A cysteine, the second of an adjacent pair, marked the point where a loop met a helix in the binding site of the target, a glutaredoxin domain-containing protein from Mesangiospermae (flowering plants). All structures and binding effects described here came from computation, not experiment.

Target sequence: MKEKVRMELETTYEKMRRLASENPVVVFTIKDCCMGHVVKCLLFSLGVAPTIIELDDKESGTEMHAVLHDLAATGDAHHHHEPAVFVGGEFLGGVQTLMSSHINGSLVPLLKDAGALWL

Starting minibinder, 93 residues: SNSSSDESLYKNGEFSKKQLKLLLKLLKSWKGKKFDENFKELIKAIKEFIKEYKKVVKKHKKKGDKDAEEILELIDEIEEVLDEIEEKIDKQQ

Computed backbone of the complex, before any changes:
Amino acid sequence: MKEKVRMELETTYEKMRRLASENPVVVFTIKDCCMGHVVKCLLFSLGVAPTIIELDDKESGTEMHAVLHDLAATGDAHHHHEPAVFVGGEFLGGVQTLMSSHINGSLVPLLKDAGALWL
Amino acid sequence: SNSSSDESLYKNGEFSKKQLKLLLKLLKSWKGKKFDENFKELIKAIKEFIKEYKKVVKKHKKKGDKDAEEILELIDEIEEVLDEIEEKIDKQQ
């Protein structure tokens, strides 16, 4: 089996998981949307510089939005343009989940386990 | 040849209304919570972003965007809640 054939069969989901696994914190968002800005501000306030992947590319953006919609099991599932946060390669959620995790004290340990925080 | 920042920041009225309603709901949920030292910086950063966003929405209102007035009302509510949160943080000192 050649790698070229395997890459041609890679789903959008598998591509996104690979991108999300390449950095401790990865955020998929629309360029310059207000909720994306809130996510960036929260993470920066904790000392975390996330990797930002902007979905405004028409071809990949549409497919990636569809994948994110399928991942959002509850809460904000009816919104296609909300930012999606991955920590340690695992889908955490959108803005509401990120903030709830911060407020309940689970976010900082999760960031440390992913290597996004050193202390 | 539109400005890319105007188009990117304000894509359409329905999207902007939904995003601002989510932000307002989030901020209201914070009013009863304990704060940490990073919270004040977050509030300041959100306030600065909202001020910039307001300028963009006002430009779209001038161009006749029918959703802009309702969006400006949401922004006013967001600014009010942000001020209330900031005031509460200051009282805890």
């Amino acid at each position: 089996m050649k790698e070229k054939v395997r890459m041609e069969l890679e789903t959008t989901y598998e591509k996104m998981r690979r991108l999300a696994s390449e950095n401790p914190v990865v955020v998929f968002t629309i360029k310059d949307c207000c909720m994306g800005h809130v996510v960036k501000c929260l993470l920066f306030s904790l000392g975390v510089a996330p990797t930002i992947i902007e979905l405004d590319d028409k071809e990949s953006g549409t497919e990636m939005h569809a994948v994110l919609h399928d991942l959002a099991a509850t809460g904000d599932a009816h919104h296609h343009h909300e930012p999606a946060v991955f920590v340690g390669g695992e889908f955490l959620g959108g803005v509401q989940t990120l903030m709830s995790s911060h407020i309940n004290g689970s976010l900082v340990p999760l960031l440390k386990d992913a290597g996004a925080l050193w202390l | 040849s539109n400005s890319s920042s105007d188009e990117s920041l304000y894509k359409n009225g329905e999207f902007s209304k939904k995003q601002l309603k989510l932000l307002l709901k989030l901020l209201k949920s914070w009013k009863g919570k304990k704060f940490d030292e990073n919270f004040k910086e977050l509030i300041k950063a959100i306030k600065e972003f909202i001020k910039e966003y307001k300028k963009v929405v006002k430009k779209h209102k001038k161009k006749g965007d029918k959703d802009a007035e309702e969006i400006l009302e949401l922004i006013d509510e967001i600014e009010e809640v942000l001020d209330e949160i900031e005031e509460k943080i200051d009282k805890q000192q």

That cysteine, target C34, lay against Q19 on the binder's first helix and F49 on its second. Each variant was made from and compared with the reference, the best design up to that point.

## Variant 1: L9F and L42K

Together, L9F and L42K were predicted to impair binding. Binder loop residue L9 had grazed target D32, while binder L42, in helix 2, had rested against target C41 and L42. A charge on that nonpolar patch may have been costly, but the variant could not be placed reliably, and the two effects were not separated.

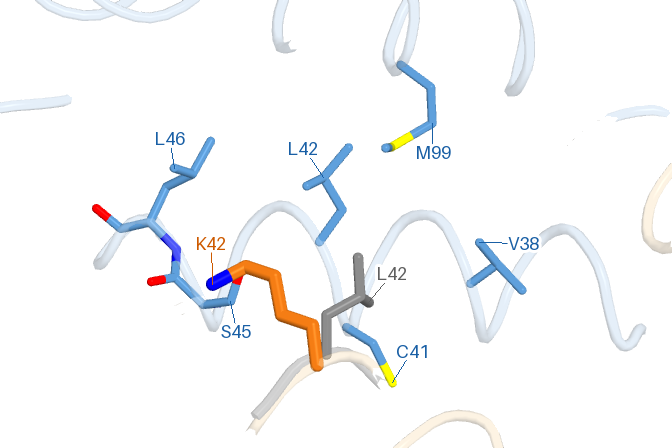
L42K overlaid on the earlier pose near target C41, L42 and M99, with the old side chain gray, the new one orange and target residues blue. Dashes in these pictures mark polar contacts in a single prediction; the text follows the consensus of the predictions, so the two can differ.

## Variant 2: K18Q

K18Q left computed binding essentially unchanged and was not retained. Binder K18, in helix 1, had no consistent target partner, suggesting that its charge mattered little, although the variant's pose was uncertain.

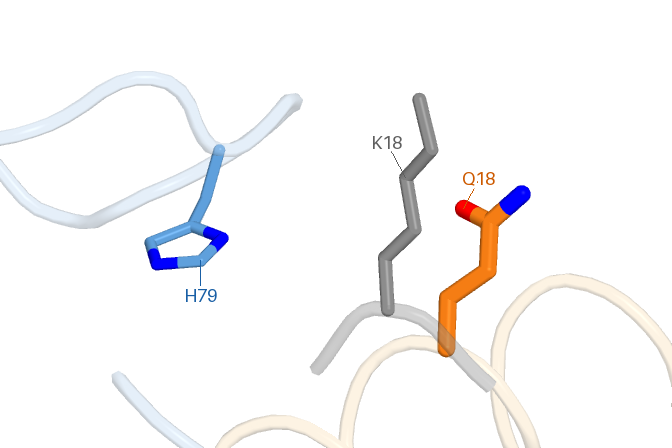
K18Q beside target H79.

## Variant 3: F49E

Predicted affinity decreased with F49E. The original ring, on helix 2, had lain against target C34 and H37. No reliable pose emerged, but a charged glutamate was probably a poor replacement for that broad nonpolar surface.

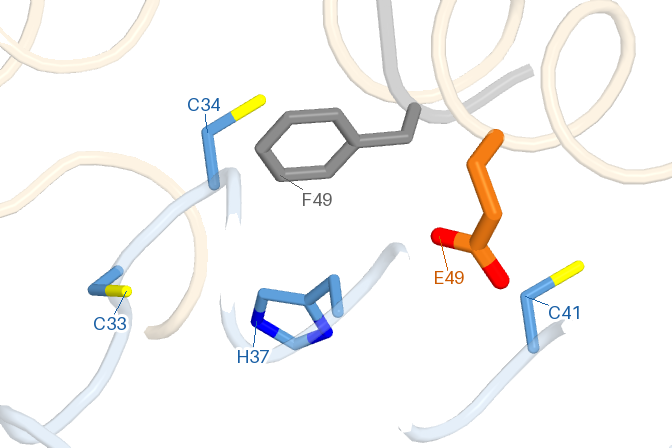
F49E with target C33, C34, H37 and C41.

## Variant 4: L23A

The L23A variant came out behind in the prediction. Binder L23 had reached from helix 1 to target M35. Alanine was presumably too short to preserve this hydrophobic contact, though the new arrangement was unresolved.

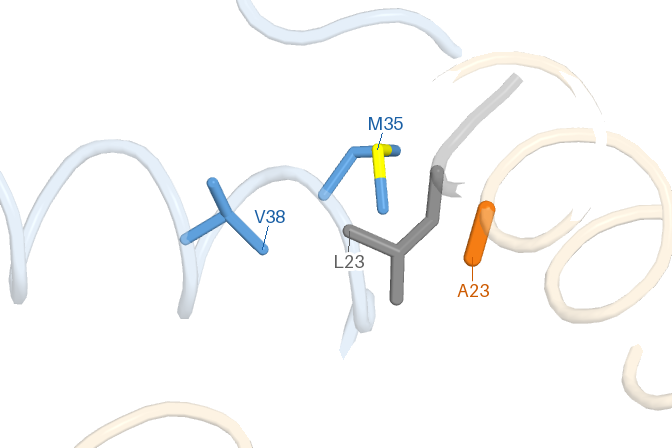
L23A near target M35 and V38.

## Variant 5: I46F

Computed binding went down with I46F. Binder I46, in helix 2, had made only marginal contact with target V38. A bulkier ring may have disturbed local packing, but there was no dependable pose to confirm this.

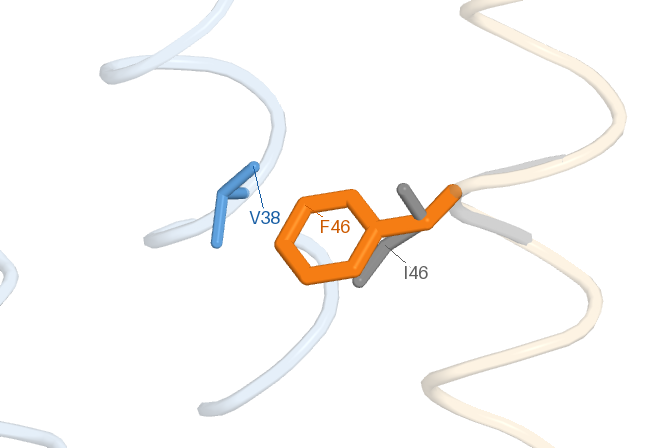
I46F overlaid on the earlier pose beside target V38.

## Variant 6: L20I and I46V

Combining L20I and I46V decreased predicted affinity. Binder L20, in helix 1, had brushed target C34, as binder I46 had target V38. These faint contacts and an uncertain pose left the loss unexplained, and the starting design remained the reference.

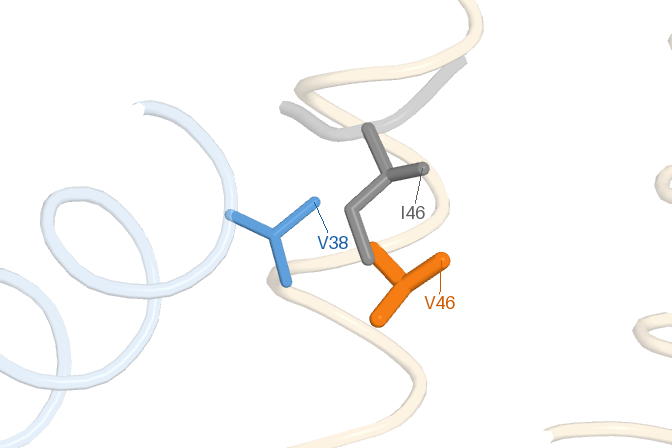
I46V beside target V38.

## Variant 7: F15R

F15R was predicted to improve binding greatly, and this variant became the reference. In helix 1, binder F15 had contacted target C33 and H81. Arginine lay along target I30, D32 and H81 and formed a salt bridge with D32. Binder K11 also gained contact with D32, and binder N12 a backbone hydrogen bond to it. A long, positively charged side chain appeared to suit this acidic loop, offering both packing and charge pairing.

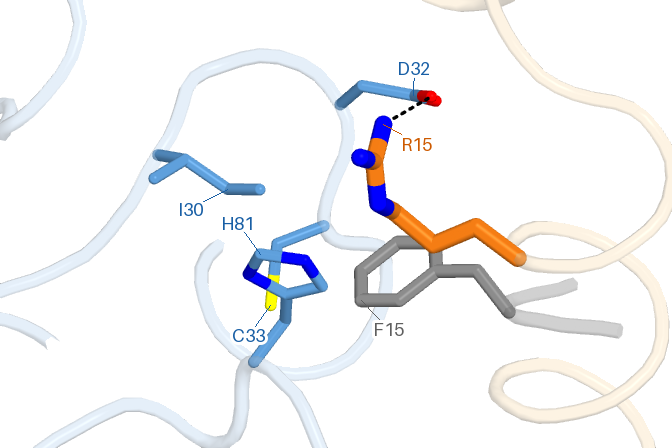
F15R among target I30, D32, C33 and H81.

## Variant 8: L22W

Predicted affinity increased with L22W, which was carried forward. In the reference, this helix 1 leucine had met target M35. Tryptophan kept that contact and extended to target V95 and Q96, so its larger ring probably covered the surface more fully. Elsewhere, binder N38 and E41 gained hydrogen bonds to target H102, while binder L26 lost contact with target Q96.

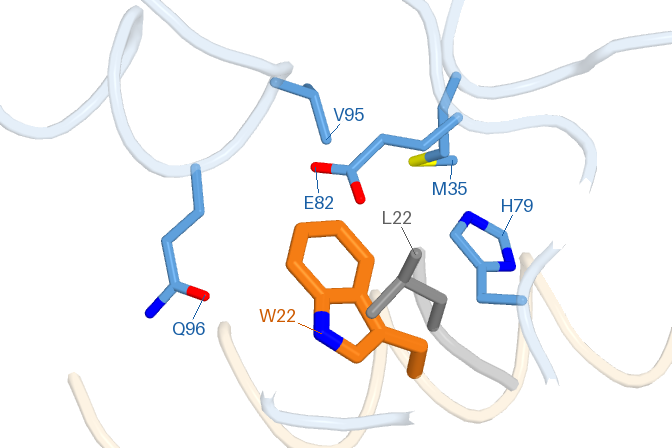
L22W with target M35, V95 and Q96.

## Variant 9: Q19N

Q19N came out far behind in the prediction. Binder Q19 had nestled against target C33 and C34 and hydrogen-bonded to the C34 backbone. Asparagine carries the same amide on a shorter stem and may have missed that bond without finding another, but its placement was uncertain.

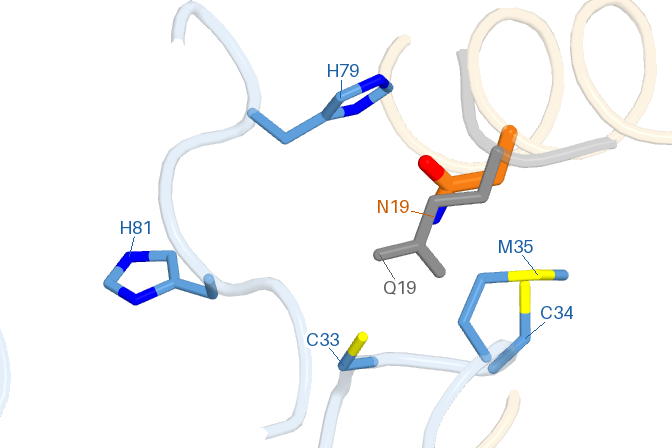
Q19N near target C33, C34 and M35.

## Variant 10: Q19Y

With Q19Y, computed binding went down sharply. No trustworthy pose was obtained. The large, rigid ring may have fitted poorly beside the target's cysteine pair, where glutamine had made its hydrogen bond.

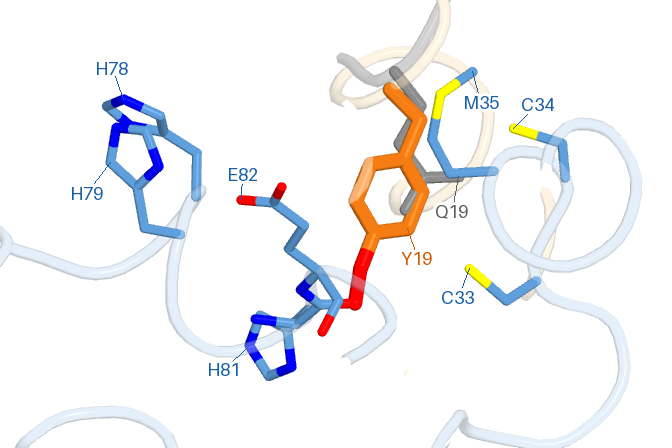
Q19Y near target C33, C34, H79 and H81.

## Variant 11: S8A and Q19D

S8A with Q19D came out ahead in the prediction, and both entered the reference. Binder loop residue S8 had only skimmed target K31 and D32, whereas A8 formed a hydrogen bond with D32 through their backbones. Binder D19 gave up the bond to target C34, but lay against C34 and M35 and hydrogen-bonded to target H78, H79 and H80. Binder R15 moved its salt bridge from target D32 to E82, and binder K18 gained contact with target H79.

Aspartate is about the size of asparagine, so length alone could not explain the results at position 19. Its carboxylate may have suited the histidines better, although neither substitution was tested alone.

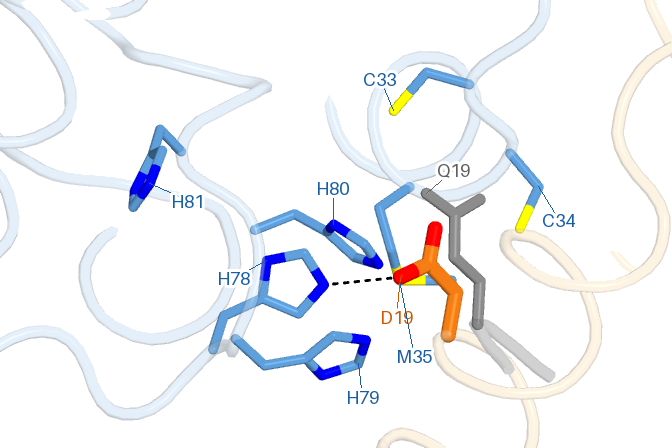
Q19D with target C34, M35, H78, H79 and H80.

## Variant 12: L23F

Computed binding went up with L23F, which was retained. Leucine had contacted target M35, and phenylalanine reached both M35 and M99. Together with the alanine result, this suggested that the position rewarded hydrophobic bulk. Binder E7 also gained a backbone hydrogen bond with target D32, while binder D19 lost its contact with target C34 and its bond to H78.

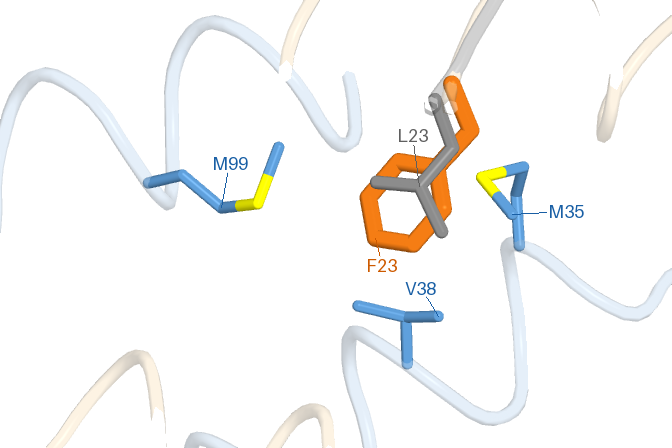
L23F with target M35, V38 and M99.

## Variant 13: S16N and E41R

The pair S16N and E41R was predicted to impair binding. In helix 1, binder N16 kept serine's contact with target C34 and added hydrogen bonds to the target backbone at D32 and C34. In helix 2, binder R41 touched target S45, replacing glutamate's hydrogen bond to target H102. Binder E7 and A8 lost their backbone bonds with target D32, and binder L9 left target H37. These losses may have outweighed the new bonds, but neither substitution could be singled out.

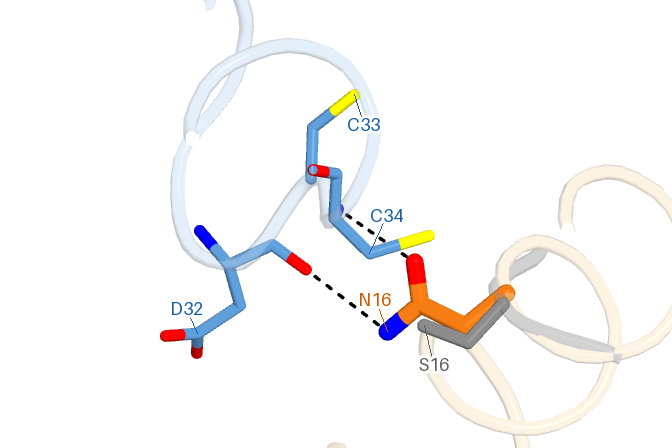
S16N beside target D32, C33 and C34.

## Variant 14: N38L

Predicted affinity decreased steeply with N38L. Binder N38, in helix 2, had held target H102 through packing and hydrogen bonds, whereas leucine found no lasting partner. Distant backbone bonds from binder E7, A8 and K11 to target D32 also disappeared. Leucine's side chain cannot form hydrogen bonds, and removing this polar anchor may have shifted the whole binder.

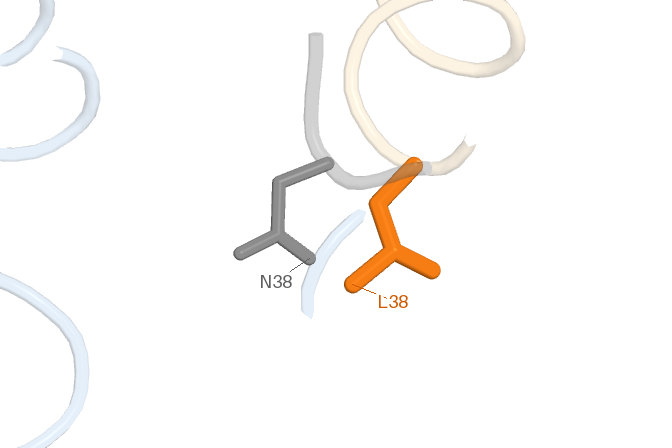
N38L with the old binder overlaid on the new pose and no target residue near enough to draw.

## Variant 15: L42T

L42T came out about level in the prediction and was not adopted. Binder L42 had contacted target L42, M99 and I103. Threonine kept the first of these and hydrogen-bonded to target S45 and H102, while contacts elsewhere were both gained and lost. New polar interactions plausibly offset the reduced hydrophobic packing.

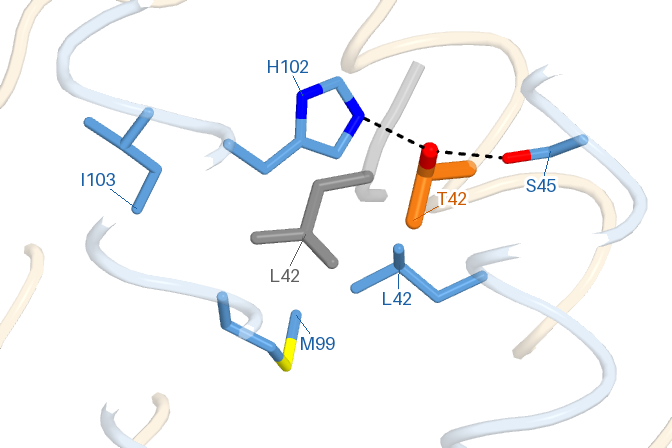
Binder L42T among target L42, S45, M99, H102 and I103.

## Variant 16: F35L

F35L was predicted to impair binding. Binder loop residue F35 had no persistent target contact, whereas leucine reached target I103. However, binder R15 exchanged its bonds to target E82 for a salt bridge with D32, and binder E7 lost its backbone bond to D32. The local contact did not explain the decline, which may have been indirect.

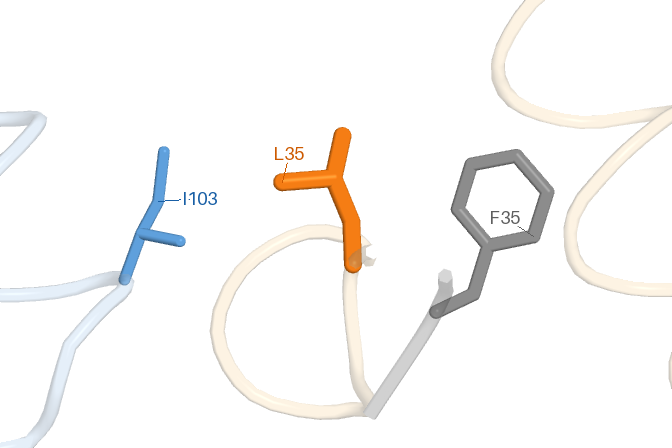
F35L beside target I103.

## The best design and the target's preferences

Variant 12 was the best overall. It carried S8A, F15R, Q19D, L22W and L23F, and came out far ahead of the starting design in the prediction.

Final sequence: SNSSSDEALYKNGERSKKDLKWFLKLLKSWKGKKFDENFKELIKAIKEFIKEYKKVVKKHKKKGDKDAEEILELIDEIEEVLDEIEEKIDKQQ

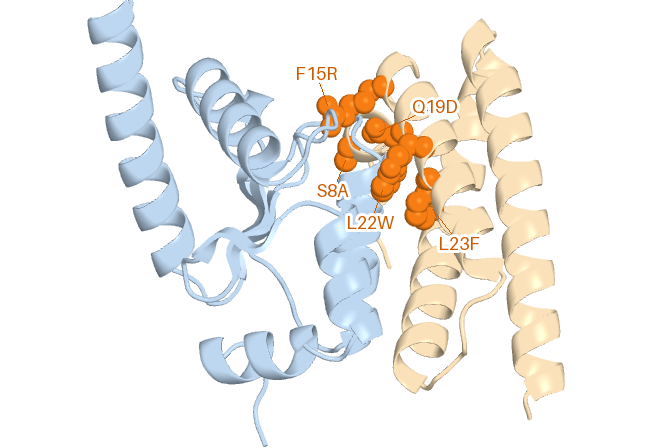
The final complex, with the target pale blue, the binder pale orange and side chains that differ from the start as orange spheres.

The predictions favored large aromatic side chains over the target's helices: binder W22 and F23 across target M35, V95, Q96 and M99, and binder F49 against target C34, H37, V38 and C41. Around them, they favored polar anchors. Binder R15 paired with target E82, the backbone of binder residues 7, 8 and 11 bonded to target D32, and binder N38 and E41 bonded to target H102. Aspartate was favored at binder position 19 in company with A8, although its final contact was with target M35 rather than the histidines. Binder position 42 accepted leucine or threonine.

The binder substitutions most strongly disfavored in the predictions were asparagine or tyrosine at 19 and leucine at 38, followed by alanine at 23, leucine at 35, phenylalanine at 46 and glutamate at 49. L9F with L42K, L20I with I46V, and S16N with E41R were disfavored as pairs.